Designing a minibinder against a Mesorhizobium periplasmic heavy metal sensor

Target: MSPERFEAARAGRAELARLIAQDPLDRTAVEAQLSAVRTADIALRTRLEKAVIDFAQTLTQAERQILVEGLRGRGAMLRRLNSGNN

Starting binder: PLSPSEEELERRREERKRRGLRQVQRIVDAVREILRRHEEAIANGDDTPEAREARRKVKAAARELFAALGETAADIPSS

Predicted complex (target, then binder):
């Protein structure tokens, strides 16, 4: 199994760990990397949530019930979407 | 420095990924069922301007949702 399937998420964390381990510690670089990882994750989550809401707005109430069944555990679904990795 | 077995860590990671893929699949299936109902209603019933407009809106929004799901699923490994 190729380790590259986790490369995107692991690369962001690995780069952060690498920067933290440097001597001397480059605080600015660490803060920038943390911000970039957080911003990218928030942007992905926001885009998905907006797309779900925009789709739901085109539906009848009966169709929204079908959508809700696909979402199953709506509160948990929204939290899982924003945590992606738990 | 890896005290726990790599197999245990990979099992936990794989389980989280399978859950994510199952969730995406359930959403995709629900969207496809809604789309199917729109096509069927037009084919079997009233092909009205209102029904065509509703289908158009639902299809366009579904396309955007599939695109967003694809971006999220790209971070989920194949199973």
């Amino acid at each position: 199994m190729s380790p590259e399937r986790f490369e995107a998420a692991r690369a962001g964390r690995a780069e952060l760990a690498r920067l933290i381990a440097q001597d001397p510690l480059d605080r600015t670089a660490v803060e920038a990397q943390l911000s970039a990882v957080r911003t990218a994750d928030i942007a992905l989550r926001t885009r998905l949530e907006k797309a779900v809401i925009d789709f739901a707005q085109t539906l009848t109430q009966a169709e929204r019930q079908i959508l809700v069944e696909g979402l199953r555990g709506r509160g948990a679904m929204l939290r899982r979407l924003n945590s992606g990795n738990n | 420095p890896l005290s726990p077995s790599e197999e245990e860590l990979e099992r936990r990671r794989e389980e989280r990924k399978r859950r994510g893929l199952r969730q995406v699949q359930r959403i995709v299936d629900a969207v496809r069922e809604i789309l199917r109902r729109h096509e069927e209603a037009i084919a079997n019933g009233d092909d009205t301007p209102e029904a065509r407009e509703a289908r158009r809106k639902v299809k366009a929004a579904a396309r955007e949702l599939f695109a967003a799901l694809g971006e999220t699923a790209a971070d989920i490994p194949s199973s």

All structures and binding outcomes described here are computed predictions, not measurements.

1. Glu64→Met and Glu71→Asp alter the binder's second helix, where Glu64 grazes target Ala51 and Glu71 forms a salt bridge with target Arg47. In silico, the design is level with its parent, the starting binder. Met64 still only grazes Ala51, while the shorter Asp71 gives up the bridge and rests against target Met1. Neither mutation is kept.

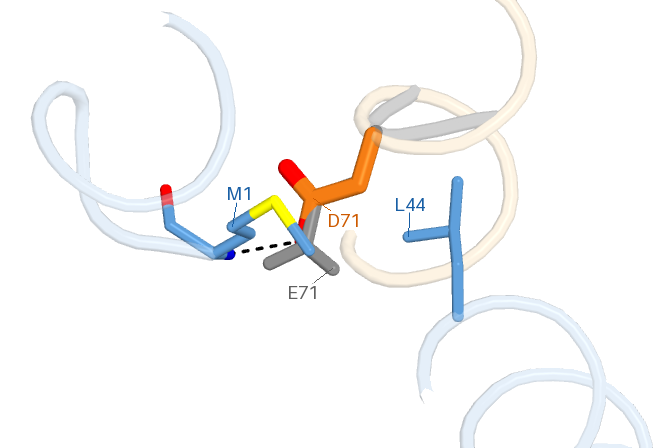
Glu71→Asp near target Met1 and Leu44, with the old binder overlaid on the new pose (old side chain gray, new orange, target residues blue). In every panel, a dashed line is a polar contact in that particular model; the text goes by what most predictions agree on, which may be fewer bonds.

2. Arg13→Glu changes a first-helix residue with no stable target contact, and Ala68→Ile enlarges one lying against target Leu48. Predicted performance is unchanged, so the parent stays. Ile68 reaches Arg47 as well as Leu48, but binder Glu71 and Thr72 lose their packing on those residues, perhaps cancelling any gain.

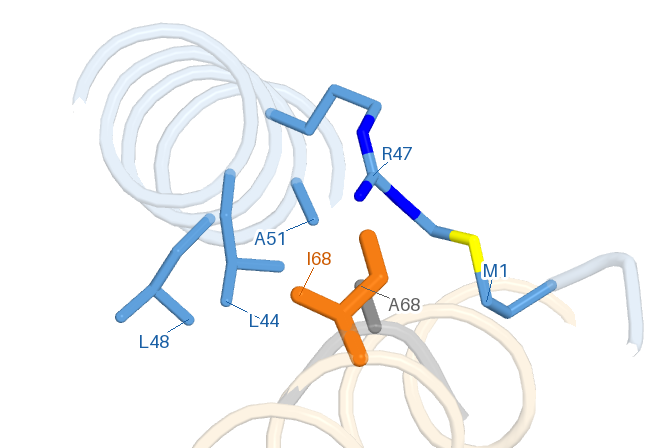
Ala68→Ile among target Leu44, Arg47, Leu48 and Ala51, with the old binder overlaid.

3. Gln23→His replaces a hydrogen-bond donor to the backbone of target Gly70 and Leu71, and Leu65→Ile reshapes a side chain covering target Ala51, Val52 and Phe55. The design ties with the parent in silico and is set aside. The pose shifts and His23 finds no lasting partner, but Ile65 covers the same hydrophobic patch, as a leucine isomer plausibly would.

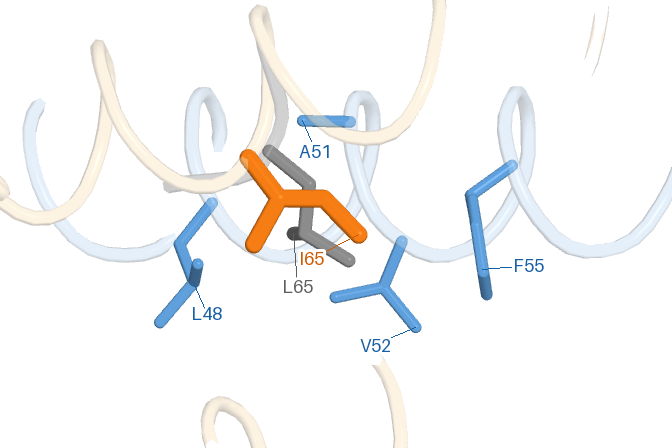
Leu65→Ile beside target Ala51, Val52 and Phe55, with the old binder overlaid.

4. Val58→Asp comes with Glu71→Tyr. The valine sits against target Phe55, Thr58 and Leu59, and the glutamate pairs with target Arg47. This design underperforms the parent badly in silico and is dropped. No reliable binding mode emerges. Burying a carboxylate in a largely nonpolar patch is a likely cause, though the tyrosine could contribute.

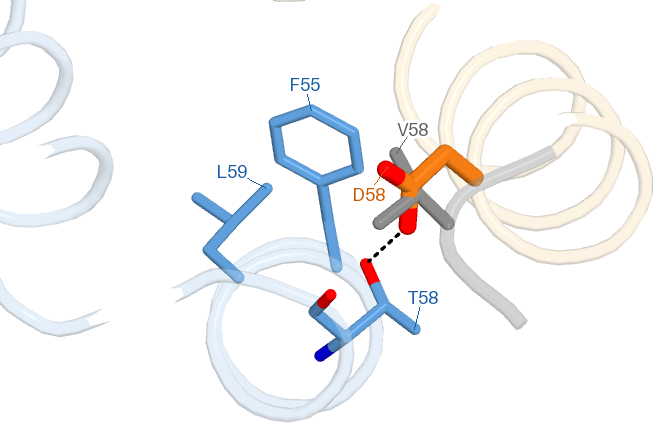
Val58→Asp with target Phe55, Thr58 and Leu59.

5. Lys57→Tyr and Thr72→Ile change residues that touch target Thr58 and Leu48, respectively. The computed outcome matches the parent's, and neither is retained. Ile72 extends to target Leu44 while Tyr57 only brushes Thr58, so a small gain may offset a small loss.

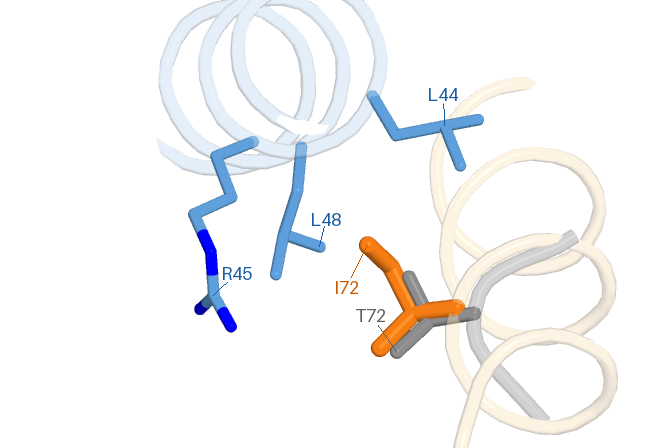
Thr72→Ile near target Leu44, Arg45 and Leu48, with the old binder overlaid.

6. Glu14→Ala and Arg16→Glu fall early in the first helix, where neither original residue holds a target contact. They make no appreciable difference in silico, and the parent stands. The replacements are equally detached, which probably explains the indifference.

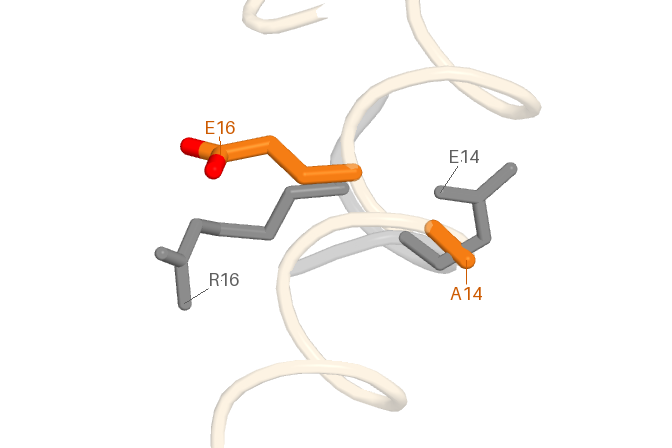
Arg16→Glu and Glu14→Ala, with the old binder overlaid and no target residue near enough to draw.

7. Arg19→Gln and Arg26→Ser remove arginines from the first helix. Arg19 has no regular partner, and Arg26 skims target Gly70 and Arg72. The design outperforms the parent in silico and takes its place. Gln19 remains free, but Ser26 nestles against target Gly73 and hydrogen-bonds to the backbone of Gly70, Arg74 and Gly75. Binder Asp29 also gains a salt bridge with target Arg79. A small polar residue seems to let this glycine-rich stretch approach, although serine is not tested alone.

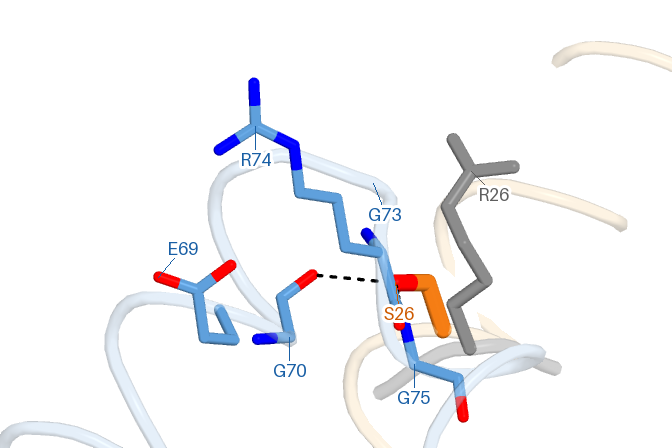
Arg26→Ser beside target Gly70, Gly73, Arg74 and Gly75.

8. Glu71→Tyr returns, now with Asp75→Tyr. In this parent, Glu71 contacts target Met1 and pairs with Arg47, while Asp75 pairs with target Arg13, touches Leu44 and lies near the like-charged Asp41. The design draws level in silico and is not kept. Tyr71 lies against target Phe6 and Arg47, and Tyr75 hydrogen-bonds to Asp41, perhaps compensating for the lost salt bridges. Tolerance of Tyr71 here points to Asp58 as the likelier problem in design 4.

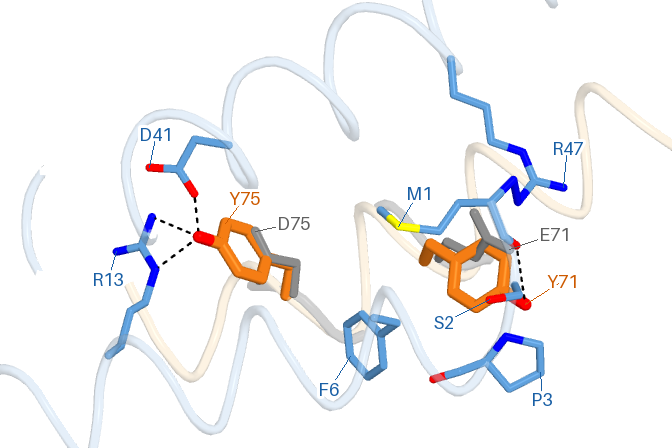
Glu71→Tyr and Asp75→Tyr near target Phe6, Arg13, Asp41 and Arg47.

9. Glu33→Leu replaces a residue that touches target Ile66 and hydrogen-bonds to Asn82, and Pro77→Ala changes one without a persistent contact. Together they outperform the parent in silico, and both are carried forward. Leu33 lies against Ile66, Leu81 and Asn82, a mostly nonpolar setting that should suit it better than a carboxylate. Ala77 makes no steady contact, but removing proline might help the end of the helix.

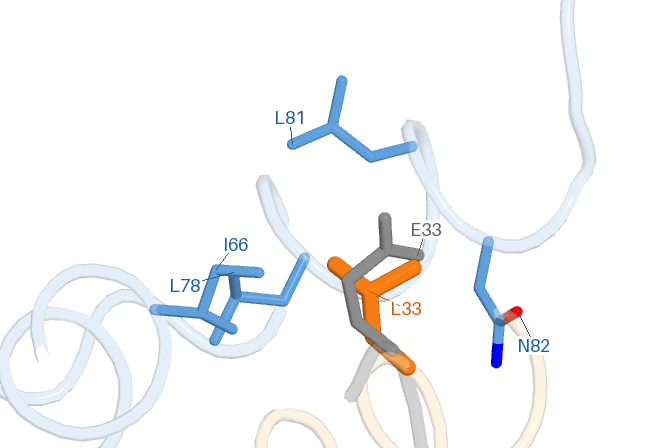
Glu33→Leu among target Ile66, Leu78, Leu81 and Asn82.

10. Ala67→Gly accompanies another Glu71→Asp. Ala67 has no steady partner, whereas Glu71 now touches target Met1 and pairs with Arg5 and Arg47. In silico this design outperforms the parent and becomes the new one. Gly67 just grazes Arg47, and Asp71 keeps the Arg47 bridge, hydrogen-bonds to target Ser2 and contacts Arg5 and Leu44. Binder Glu64 and Ala68 also engage Arg47. Shorter residues may allow a closer fit, but Asp71 brought no gain in design 1, so context appears to matter.

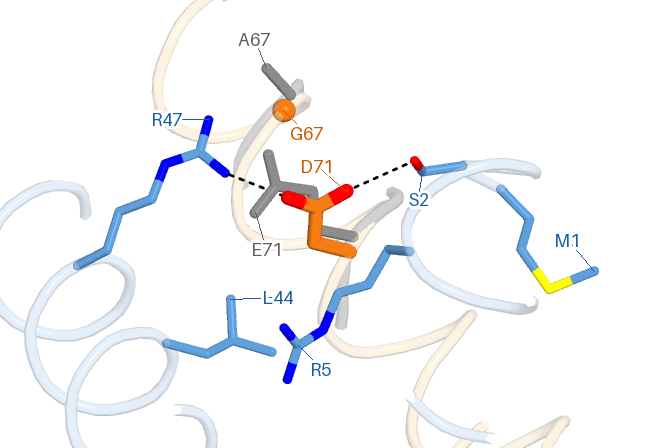
Glu71→Asp and Ala67→Gly near target Ser2, Arg5, Leu44 and Arg47.

11. Val31→Leu enlarges a residue on target Phe55, and Arg36→Gln shortens one hydrogen-bonded to target Asn82. The prediction is essentially unchanged, so the parent remains. Leu31 still meets Phe55, though binder Val58 no longer does. Gln36 touches Asn82 without hydrogen bonds, suggesting those bonds are dispensable.

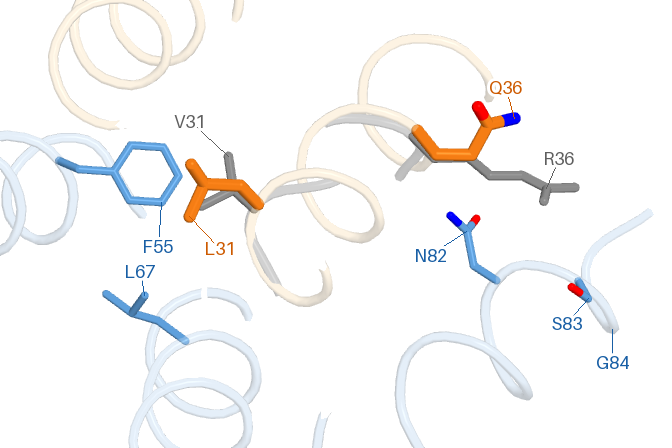
Arg36→Gln and Val31→Leu with target Phe55, Leu67 and Asn82.

12. Ala61→Thr and Leu65→Glu both alter contacts with target Phe55, the leucine also covering Ala51 and Val52. The design underperforms in silico by a wide margin and is discarded. In a shifted pose, Thr61 touches Phe55 and Thr58, while Glu65 leaves Val52 and Phe55, pairs with target Arg47 and comes close to the like-charged Asp54. The new salt bridge probably cannot repay the lost hydrophobic packing.

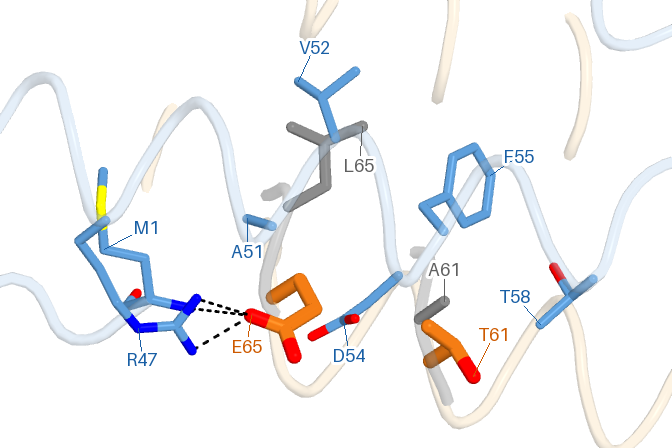
Leu65→Glu and Ala61→Thr near target Arg47, Ala51, Asp54 and Phe55.

13. Ala30→Leu and Thr72→Phe add bulk where the binder meets target Ile66 and Leu48, respectively. The result underperforms the parent in silico, and neither is kept. Phe72 reaches Leu44 and Leu48, as the tolerated isoleucine did. Leu30 moves onto target Leu67, Gly70 and Leu71, and binder Gln23 and Ser26 lose their hydrogen bonds to Leu71 and Gly70, so crowding at position 30 is a reasonable suspect.

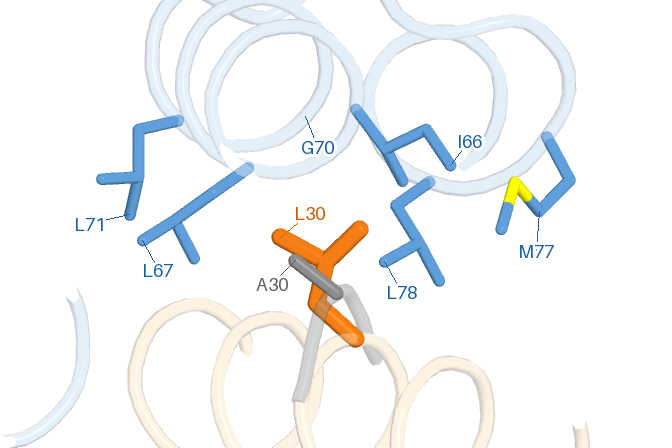
Ala30→Leu among target Ile66, Leu67, Gly70 and Leu71.

14. Glu64→His changes a salt-bridge partner of target Arg47, and Leu65→Phe puts a ring on the patch at target Ala51, Val52 and Phe55. The pair underperforms in silico and is not adopted. Phe65 holds the patch and adds Leu48, but His64 merely brushes Ala51, and binder Asp71 lets go of target Ser2 and Leu44. Either the lost bridge or the ring's bulk could be responsible.

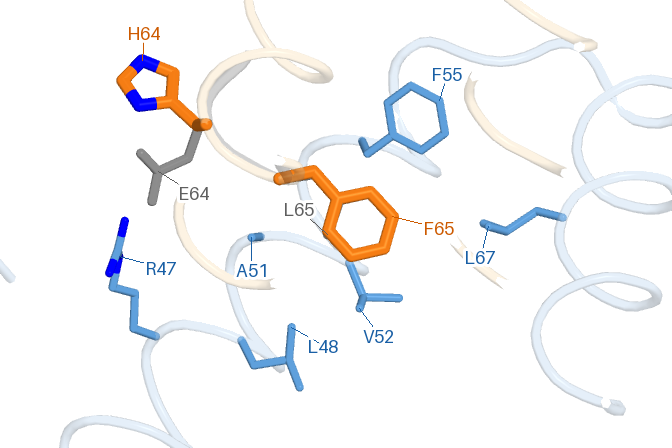
Leu65→Phe and Glu64→His near target Arg47, Leu48, Ala51, Val52 and Phe55.

15. Ser26→Leu replaces the residue bonded to the backbone of target Gly70, Arg74 and Gly75, and Ala74→Ile enlarges one tucked against target Met1, Ser2, Arg5 and Phe6. In silico the design underperforms, leaving the parent in place. Leu26 touches target Gly73 and Leu78 without those hydrogen bonds, binder Asp29 loses its bridge to Arg79, and Ile74 keeps only Met1 and Phe6. Both sites may need small residues.

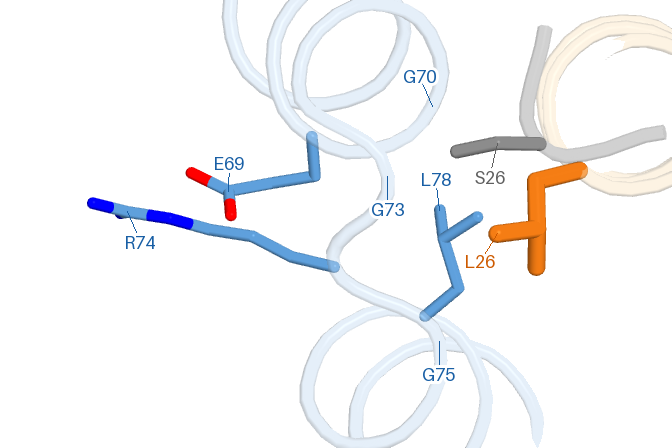
Ser26→Leu beside target Gly70, Gly73, Arg74, Gly75 and Leu78.

16. Leu65→Lys and Ala74→Leu revisit the residues covering target Ala51, Val52 and Phe55 and the target's N-terminus, respectively. This design heavily underperforms the parent in silico and is dropped. The pose shifts, Lys65 lies against Asp54 and Phe55, and Leu74 disengages. Together with design 12, this suggests that position 65 accepts neither charge, though both designs carry a second mutation.

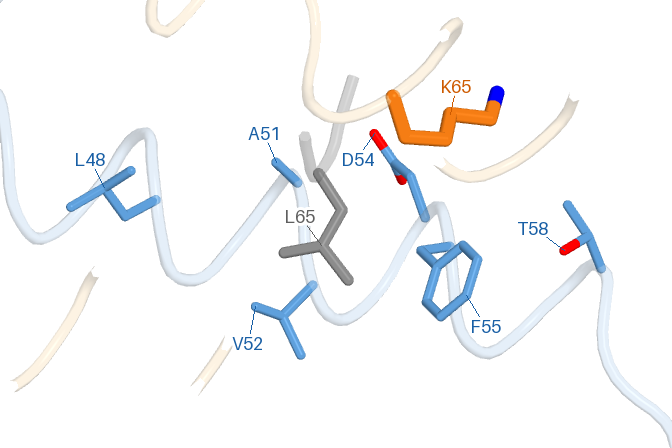
Leu65→Lys near target Ala51, Val52, Asp54 and Phe55.

17. Leu33→Lys and Ile34→Val change neighbors on the first helix. Leu33 touches target Ile66, Leu81 and Asn82, and Ile34 touches Phe55, Leu59, Glu63 and Ile66. The design underperforms in silico, so the parent is retained. Lys33 keeps only Ile66, Val34 trades Glu63 for Leu67, and binder Ser26 loses its hold on Gly70 and Gly73. Reduced hydrophobic coverage probably loosens this helix.

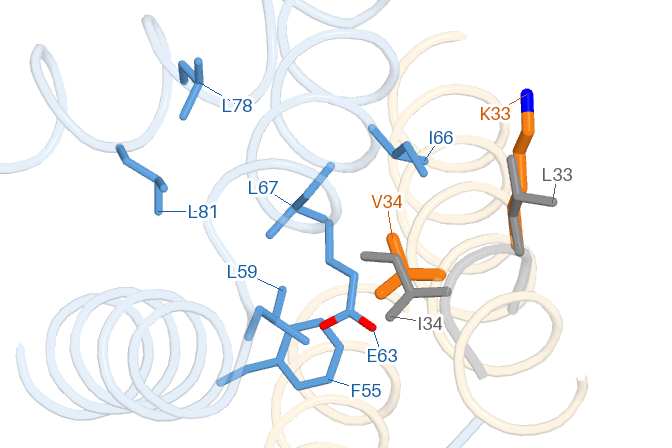
Ile34→Val and Leu33→Lys among target Phe55, Leu59, Ile66, Leu67 and Leu81.

The best overall is design 10, which carries Arg19→Gln, Arg26→Ser, Glu33→Leu, Ala67→Gly, Glu71→Asp and Pro77→Ala. It far outperforms the starting binder in silico, with a confidently predicted interface.

Final binder: PLSPSEEELERRREERKRQGLRQVQSIVDAVRLILRRHEEAIANGDDTPEAREARRKVKAAARELFGALGDTAADIASS

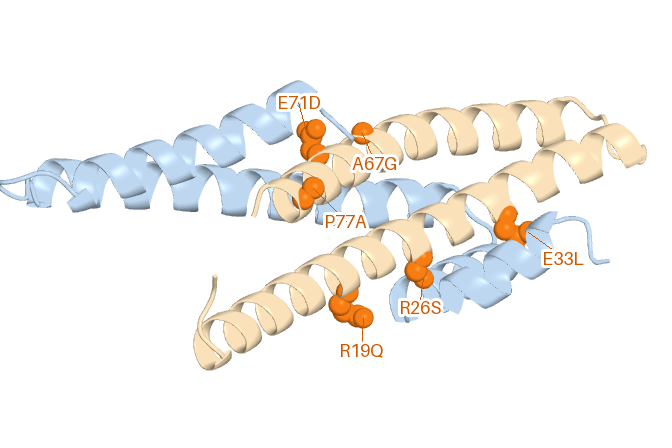
The final complex, with the target pale blue, the binder pale orange and side chains that differ from the start as orange spheres.

The predictions favor a nonpolar core around target Phe55, built from binder Val31, Ile34, Val58, Ala61, Ala62 and Leu65. Ala68 and Leu69 extend it to target Leu48, and Leu33 covers target Ile66 and Leu81. Position 65 appears to want a medium-sized aliphatic side chain.

Around that core, they favor a small hydrogen-bonding residue at binder position 26, facing the target backbone from Gly70 to Gly75. Acidic residues suit the nearby arginines, with binder Asp29 meeting target Arg79, and Glu64 and Asp71 meeting Arg47, although position 71 also tolerates tyrosine.

They disfavor charge at binder positions 58 and 65, lysine at 33, and added bulk at 26, 30 and 74. Because every design changes two residues together, these preferences for individual positions remain inferences.